# Side chain by side chain: a minibinder for a DUF4402 protein

The target was a DUF4402 domain-containing protein from Novosphingobium.

Target sequence: MAIAGSANPAHAATAATFTATADQPLRFGTMVTVGSGSRTVGADGSTSNNSVFPLGDRSSGPAQFTMTYARASNDRSTYQLIFQFSLPAAPNVSASGVQGSLTNFTTDLPGAATLQPGATAVYTLPNCVAATCSVTFHVGGTLNVTRASGGATLSFPLLLLTTVTTVFG

Starting binder sequence: MPKAVKFKPRVITPRLVRYEADPAKGIYIYYFDYRDEDGKWMRAKLTIRRSPDGDDEEVEIEEEEL

Predicted starting complex, target first:
């Protein structure tokens, strides 16, 4: 018997990981204004306009994010995942005679307040029992635009900040 | 450990290429050229009609391929 002993193979363990993914950017589409106006893209995909006039159709929509927690390979616990989300202040952006600002960020996270710069939104996933647990949600906002002359593509350099905490029970 | 995820809100605001006005009639027409999703050049014509007292405003937009 070449290997009659009770040798167990080496056990490889993986550490828990937290991944945050931006699935879609917040898109206000193509639009014109003769002065100042605003467009709101809701977290549900709705749109509303004040003194701006959209061109073309299906180029607008909310941001979409996916947060994924993958447990350590030997972790058989049941726990809650508490996600926290925050936005830093949105800078004004100007290009080629157009100025833009963002206000009134919203989300479809259950139980979450309106996302505002400087505040933290919280979401609890109560029963994480799978090897991976995740949440996907949307973020909308209001674009305020002023066109003095010209036209531009405006892009806002924003980050969503997020953490996750595990709680047994 | 906190994560930072790019958000990158975005809008396209086409350039005004022609403006026509008849202020006596309260008619203002703005033309914008833009590229549609198929890559075709389009012109949007925005017509604003204002009442004499400035209280009412009608807006029409028409699009055509160049």
């Amino acid at each position: 018997m070449a290997i009659a002993g009770s040798a167990n193979p080496a056990h490889a363990a993986t550490a828990a990981t937290f991944t945050a993914t931006a699935d879609q950017p917040l898109r206000f589409g193509t639009m014109v204004t003769v002065g100042s106006g605003s467009r709101t893209v809701g977290a549900d995909g709705s749109t509303s306009n004040n003194s701006v006039f959209p061109l073309g159709d299906r180029s607008s929509g909310p941001a979409q994010f996916t947060m994924t927690y993958a447990r350590a390979s030997n972790d058989r616990s049941t726990y809650q995942l508490i996600f926290q989300f925050s936005l830093p202040a949105a800078p004004n952006v100007s290009a080629s005679g157009v100025q833009g600002s963002l206000t009134n960020f919203t989300t479809d996270l259950p139980g979450a307040a309106t996302l505002q710069p400087g505040a933290t939104a919280v979401y609890t996933l109560p029963n994480c029992v799978a090897a991976t647990c995740s949440v996907t949600f949307h973020v909308g906002g209001t674009l305020n635009v002023t066109r003095a002359s010209g036209g531009a593509t405006l892009s806002f350099p924003l980050l969503l900040l997020t953490t996750v905490t595990t709680v047994f029970g | 450990m906190p994560k930072a995820v790019k958000f990158k809100p975005r809008v396209i605001t086409p350039r005004l290429v022609r403006y026509e006005a008849d202020p006596a009639k309260g008619i203002y027409i703005y033309y914008f050229d833009y590229r549609d999703e198929d890559g075709k050049w389009m012109r949007a014509k925005l017509t604003i009609r204002r009442s004499p007292d400035g209280d009412d405003e009608e807006v029409e937009i028409e699009e055509e391929e160049l």

Nothing here was measured: every structure and every outcome is a computed prediction.

## Round 1

The binder received lysine in place of each of Ala4, Leu16 and Glu37, and glutamine in place of Glu63. It scored far below the starting design, which remained the parent sequence. Binder Ala4 had sat at the edge of target Leu159, Leu160 and Leu161, and binder Glu37 near target Arg58. Positive charge may have suited neither setting, but the variant had no reliable placement to inspect.

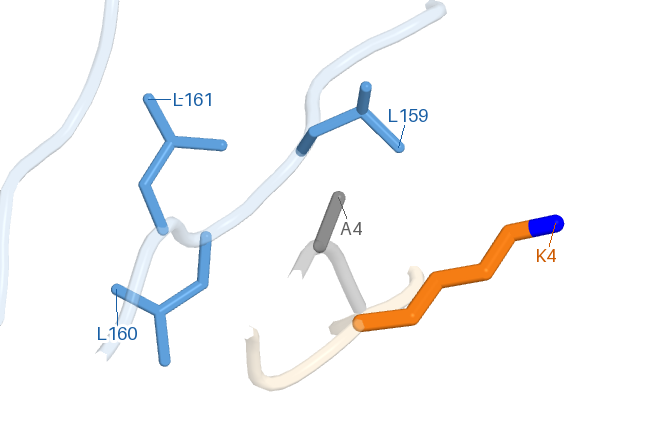
Lysine (orange) in place of binder Ala4 (gray), overlaid on the parent's pose beside target Leu159, Leu160 and Leu161 (blue). Here and below, any dashes link polar atoms that lie close in one sampled model; the text goes by what most predictions agree on, which may be fewer bonds.

## Round 2

With asparagine in place of Arg10, tyrosine in place of Phe32, aspartate in place of Leu46 and valine in place of Ile48, the binder scored below the parent sequence. Its Asn10 kept the backbone hydrogen bonds to target Leu26 and Phe28. However, Asp46 gave up the packing against target Phe53, and the shorter Val48 hardly reached target Val34, suggesting a cost in hydrophobic contact.

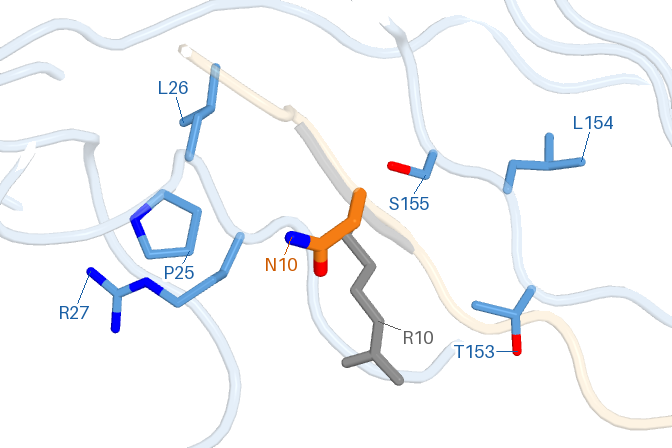
Asparagine in place of binder Arg10, near target Leu26, Arg27 and Leu154.

## Round 3

This round put glutamate in place of Lys6, arginine in place of Pro14, serine in place of Phe32 and aspartate in place of Glu63. The binder scored far below the parent sequence and could not be positioned with confidence. Its Pro14 and Phe32 had both rested on target Val32, so exchanging these rings for polar groups may have uncovered a hydrophobic spot.

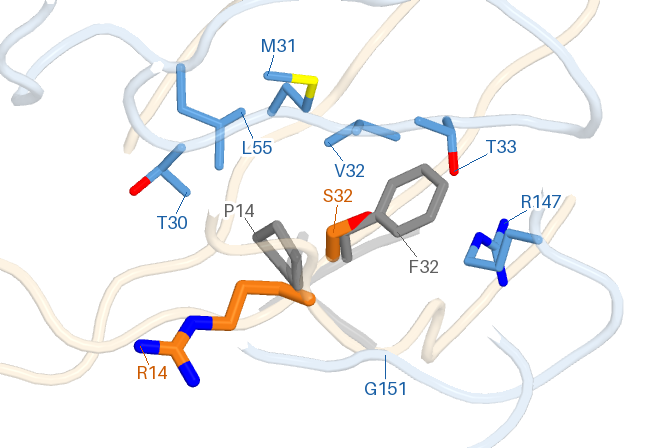
Arginine in place of binder Pro14 and serine in place of binder Phe32, near target Thr30, Val32 and Arg147.

## Round 4

Histidine in place of Lys3, alanine in place of Lys8, leucine in place of Val11 and tyrosine in place of Phe32 together scored far below the parent sequence. Binder Val11 had nestled among target Phe28, Met31, Leu143 and Leu154. Leucine lost the Phe28 contact despite being larger, hinting that shape mattered in this pocket. Still, the modest contact changes did not fully explain so large a drop.

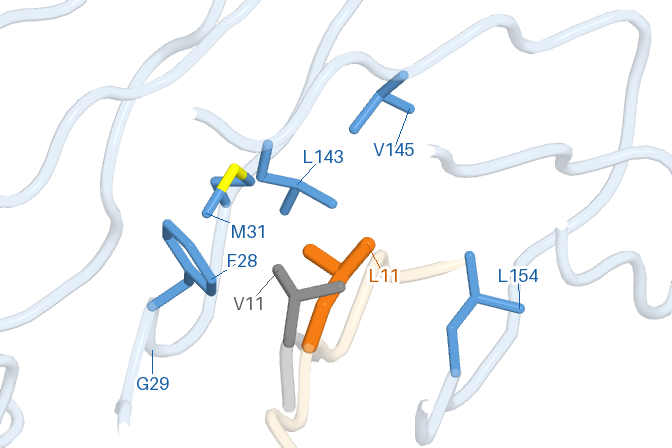
Leucine in place of binder Val11, among target Phe28, Met31, Leu143 and Leu154.

## Round 5

Next came histidine in place of Lys3, glutamate in place of Arg15, serine in place of Phe32 and methionine in place of Leu46. The result scored below the parent sequence. Binder His3 held on to target Phe18 but lost target Ala20. Although binder Met46 reached target Val32, the small Ser32 only grazed it and binder Pro14 slipped off it, plausibly a net loss of packing.

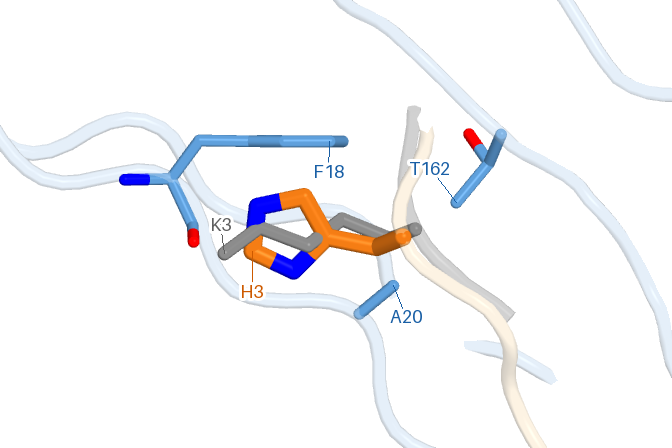
Histidine in place of binder Lys3, beside target Phe18, Ala20 and Thr162.

## Round 6

A binder with leucine in place of Ile12, lysine in place of Tyr34, glycine in place of Ala44 and threonine in place of Leu46 scored far below the parent sequence. No dependable complex emerged. Binder Tyr34 and Ala44 had covered target Leu55, while binder Leu46 had met target Phe53. The replacements probably eroded this hydrophobic face, and glycine may also have loosened its strand.

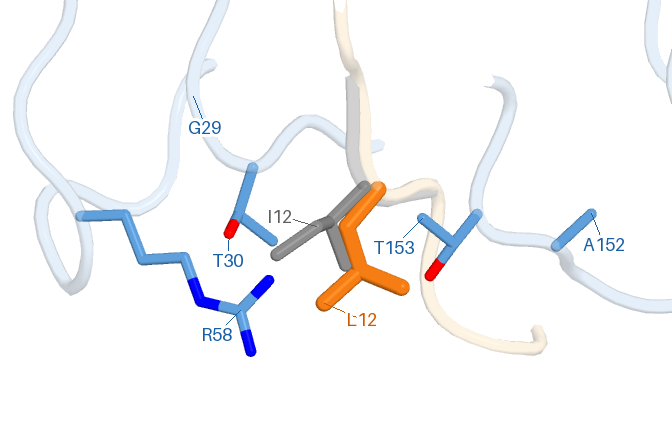
Leucine in place of binder Ile12, near target Gly29, Thr30 and Thr153.

## Round 7

The mutations were glycine in place of Arg10, histidine in place of Tyr30 and methionine in place of Glu63. This variant scored above the parent sequence, and all three were carried forward.

Binder Gly10 kept its backbone bonds to target Leu26 and Phe28 without a side chain, and His30 still lay against target Val34. Binder Met63 met target Leu55 as glutamate had, perhaps giving that leucine a more compatible, nonpolar neighbor. No single mutation could be credited.

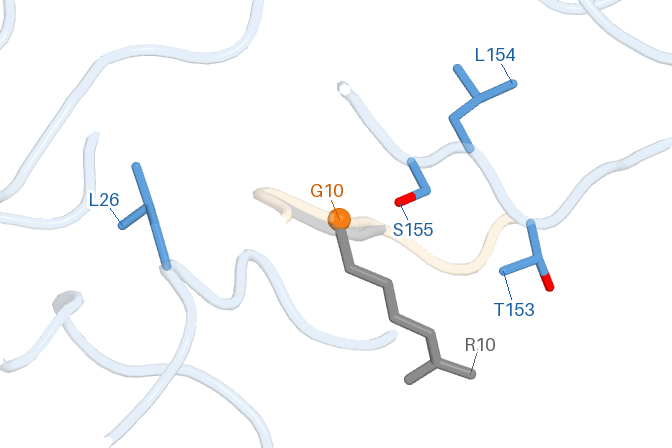
Glycine in place of binder Arg10, near target Leu26, Thr153, Leu154 and Ser155.

## Round 8

The binder took glutamine in place of Met1, glutamate in place of Lys3, isoleucine in place of Thr13 and asparagine in place of Arg15. Scoring above the round 7 design, it became the parent sequence.

Binder Ile13 traded threonine's side-chain hydrogen bond to target Ala152 for packing against target Met31, Val98 and Val145, while keeping the backbone pairing. Asn15 exchanged arginine's contact with target Gly150 for a hydrogen bond to the target's Gly151 backbone. Glu3 added a hydrogen bond with target Thr162, whereas Gln1 lost methionine's packing. Filling the hydrophobic pocket around Ile13 was a plausible source of the gain, though it was never tested alone.

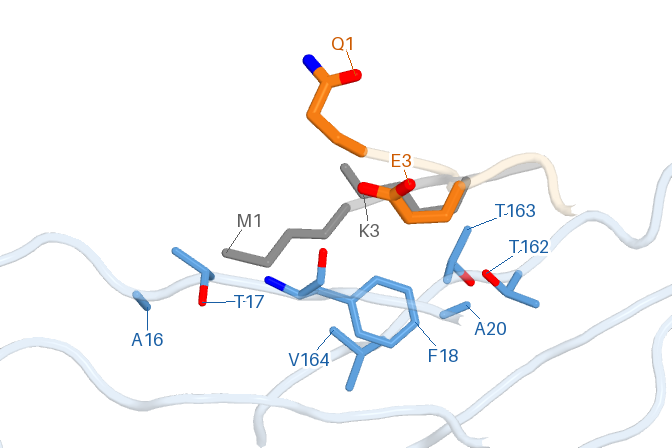
Glutamate in place of binder Lys3 and glutamine in place of binder Met1, near target Phe18, Thr162 and Val164.

## Round 9

Phenylalanine in place of Leu16, isoleucine in place of Phe32, arginine in place of Glu37 and aspartate in place of Ile48 left the binder scoring below the parent sequence. Its Phe16 gained packing with target Val32, Val34 and Arg147. That was apparently outweighed: the salt bridges from binder positions 37 and 38 to target Arg58 disappeared, and the charged Asp48 only brushed target Val34.

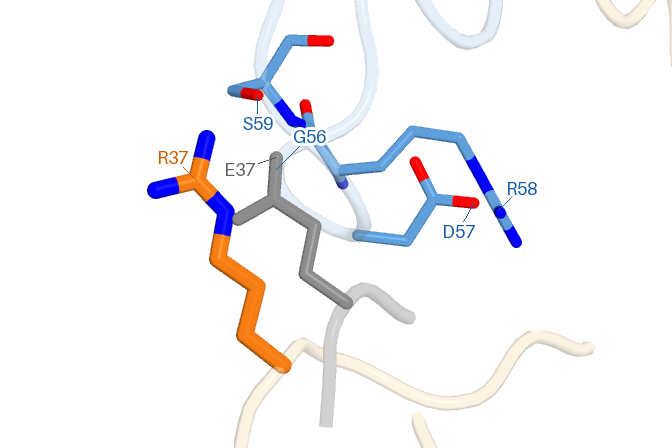
Arginine in place of binder Glu37, beside target Asp57, Arg58 and Ser59.

## Round 10

This variant carried asparagine in place of Gln1, arginine in place of Lys8, and methionine in place of both Phe32 and Tyr34. It scored far below the parent sequence. Binder Arg8 gained contact with target Pro157, and the methionines kept the rings' partners, target Val32, Thr30 and Leu55. The contacts offered little explanation, though flexible chains may have supported the binder's sheet less well than aromatic rings.

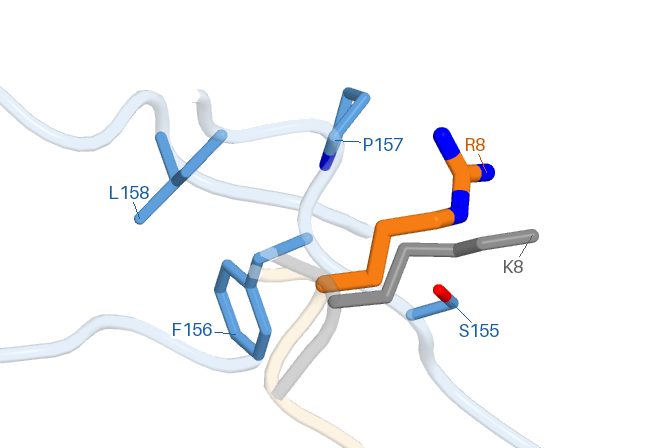
Arginine in place of binder Lys8, near target Phe156 and Pro157.

## Round 11

With tyrosine in place of Pro2, leucine in place of Pro9 and leucine in place of His30, the design scored far below the parent sequence. Binder Tyr2 picked up target Thr163, and Leu9 added target Phe28 to proline's contacts. Yet binder positions 30 and 48 both lost target Val34, Phe7 lost target Leu87, and Ile13 lost target Val98. Local gains may have come at the expense of the wider fit.

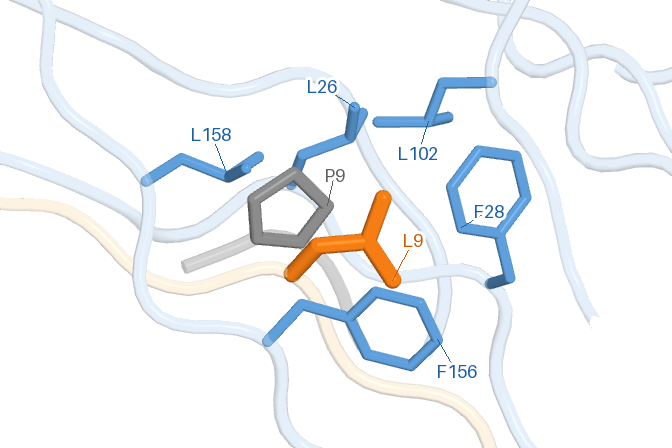
Leucine in place of binder Pro9, among target Leu26, Phe28, Leu102, Phe156 and Leu158.

## Round 12

The round combined phenylalanine in place of Lys6, serine in place of Asn15, aspartate in place of Glu37 and glutamate in place of Leu46, and scored below the parent sequence. Binder Phe6 gained packing against target Pro157 and Leu159, and Ser15 kept the bond to target Gly151. The shorter Asp37 still paired with target Arg58 but lost target Ser59, while Glu46 scarcely reached target Phe53. Either loss could have contributed.

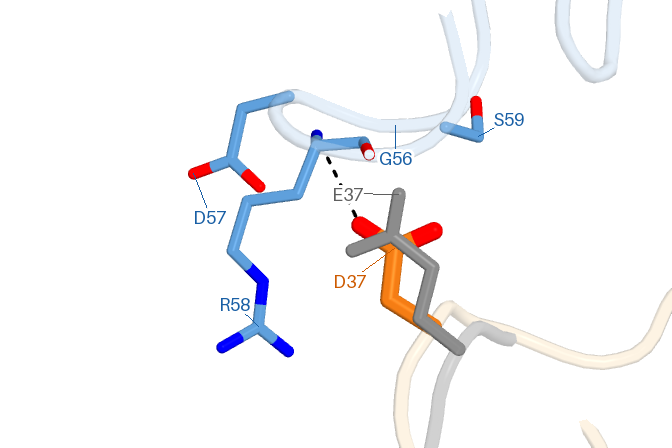
Aspartate in place of binder Glu37, beside target Asp57, Arg58 and Ser59.

## Round 13

Here the binder had aspartate in place of Val5, glutamine in place of Lys8, tyrosine in place of Leu46 and leucine in place of Ile48. It scored below the parent sequence. Binder Val5 had packed among target Ala20, Thr21, Ala22 and Phe65 and paired with the backbone of target Leu160. Aspartate held none of this, probably because burying a charge is costly. Binder Tyr46 reached target Val34, but Leu48 let go of it.

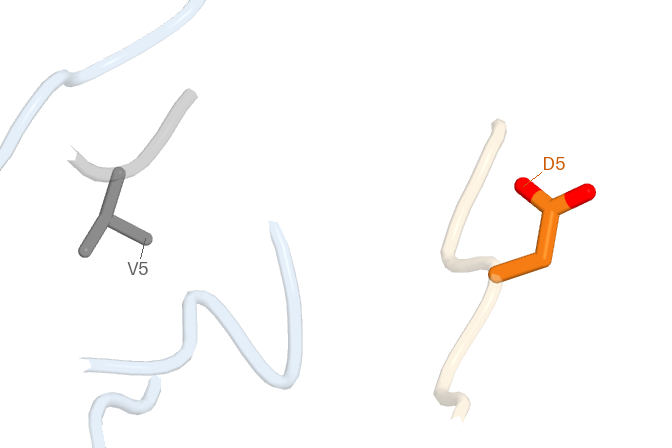
Aspartate in place of binder Val5, with the parent overlaid on the new pose and no target residue near enough to draw.

## Round 14

Valine in place of Pro9, tyrosine in place of His30 and lysine in place of Met63 scored about level with the parent sequence, which was retained. Binder Val9 added target Phe28, as leucine had in round 11, but this time position 30 kept a ring against target Val34. Binder Lys63 still met target Leu55, presumably through its hydrocarbon stem.

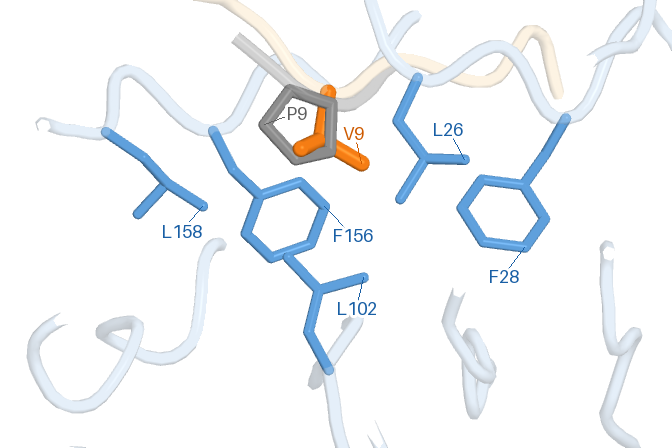
Valine in place of binder Pro9, among target Leu26, Phe28, Leu102, Phe156 and Leu158.

## Round 15

The binder received valine in place of Glu3, leucine in place of Lys6 and valine in place of Ile13. It scored roughly the same as the parent sequence and was not kept. Binder Val3 preserved the contacts with target Phe18 and Thr162, suggesting that they needed no charge. Leu6 gained target Pro157 and Leu159, while Val13 kept target Val98 and exchanged target Met31 and Val145 for Arg147. Gains and losses may have cancelled.

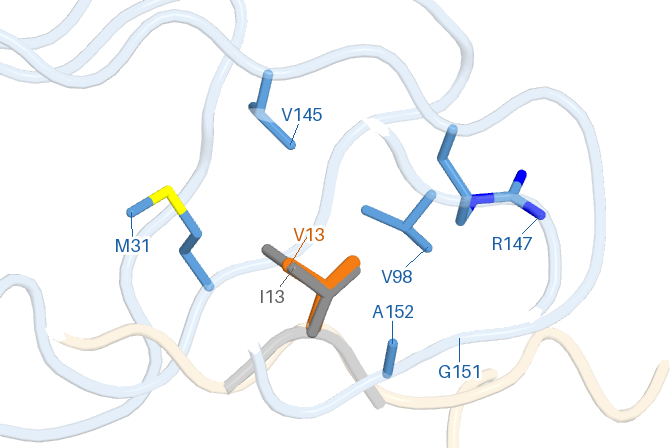
Valine in place of binder Ile13, near target Met31, Val98, Val145 and Arg147.

## Round 16

Given methionine in place of Phe7, phenylalanine in place of Ile12, methionine in place of Ile13 and glutamate in place of Phe32, the binder scored far below the parent sequence. Its Phe7 had spanned target Leu26, Ala63, Phe65, Leu87, Phe105 and Leu158, of which the slimmer methionine lost Leu26, Leu87 and Phe105. An underfilled pocket may have outweighed the extra packing from binder Phe12 and Met13 and a new salt bridge from Glu32 to target Arg147.

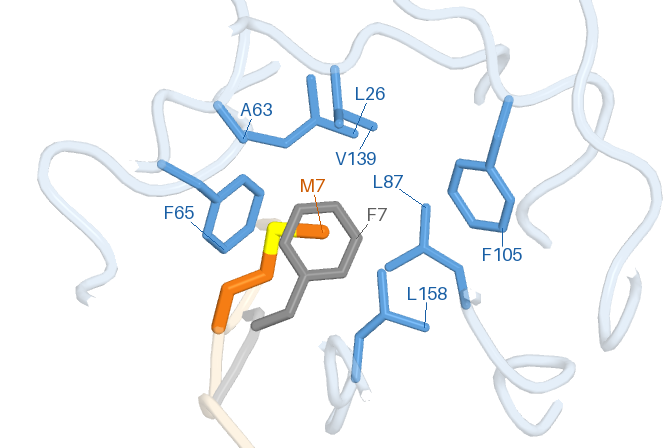
Methionine in place of binder Phe7, among target Leu26, Phe65, Leu87, Phe105 and Leu158.

## Round 17

Valine in place of Gly10, asparagine in place of Leu16, tyrosine in place of His30 and tryptophan in place of Val59 scored far below the parent sequence. A branched side chain at binder position 10 might have disturbed the pairing with target Leu26 and Phe28, or the bulky tryptophan might have crowded target Phe53. Without a trustworthy model of the complex, both remained guesses.

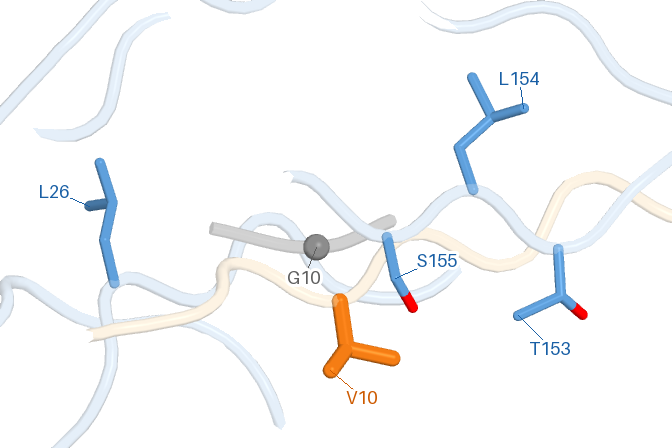
Valine in place of binder Gly10, near target Leu26, Thr153, Leu154 and Ser155.

## What this target wants from a binder

The best design was that of round 8, which also carried the mutations of round 7. It scored above the starting design, and its interface was predicted with confidence.

Final binder sequence: QPEAVKFKPGVIIPNLVRYEADPAKGIYIHYFDYRDEDGKWMRAKLTIRRSPDGDDEEVEIEMEEL

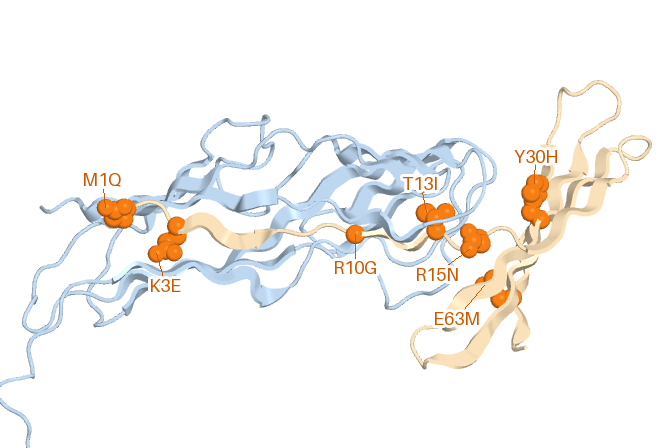
The final complex, with the target pale blue, the binder pale orange and side chains that differ from the start as orange spheres.

The predictions favored an extended binder segment, from position 3 to 13, that paired its backbone with the target's and pointed alternate side chains into a hydrophobic groove. They favored valine at 5 and 11, phenylalanine at 7, a compact proline or valine at 9, and a branched isoleucine or valine at 13. Glycine was enough for the backbone bonds at 10, and a small polar residue at 15 could reach the target's Gly151 backbone.

They also favored a largely nonpolar binder sheet over target Val32, Val34, Phe53 and Leu55. That meant rings at binder positions 30, 32 and 34, aliphatic side chains at 44, 46, 48 and 59, and a long chain such as methionine at 63. Nearby, the binder's acidic Glu37 and Asp38 complemented target Arg58.

Because mutations always came in groups, the cautions are inferences. The predictions argued against acidic residues at binder positions 5, 46 and 48, positive charge at 37, and replacing Phe7, Val11 or Phe32. New contacts elsewhere did not rescue the designs that made those changes.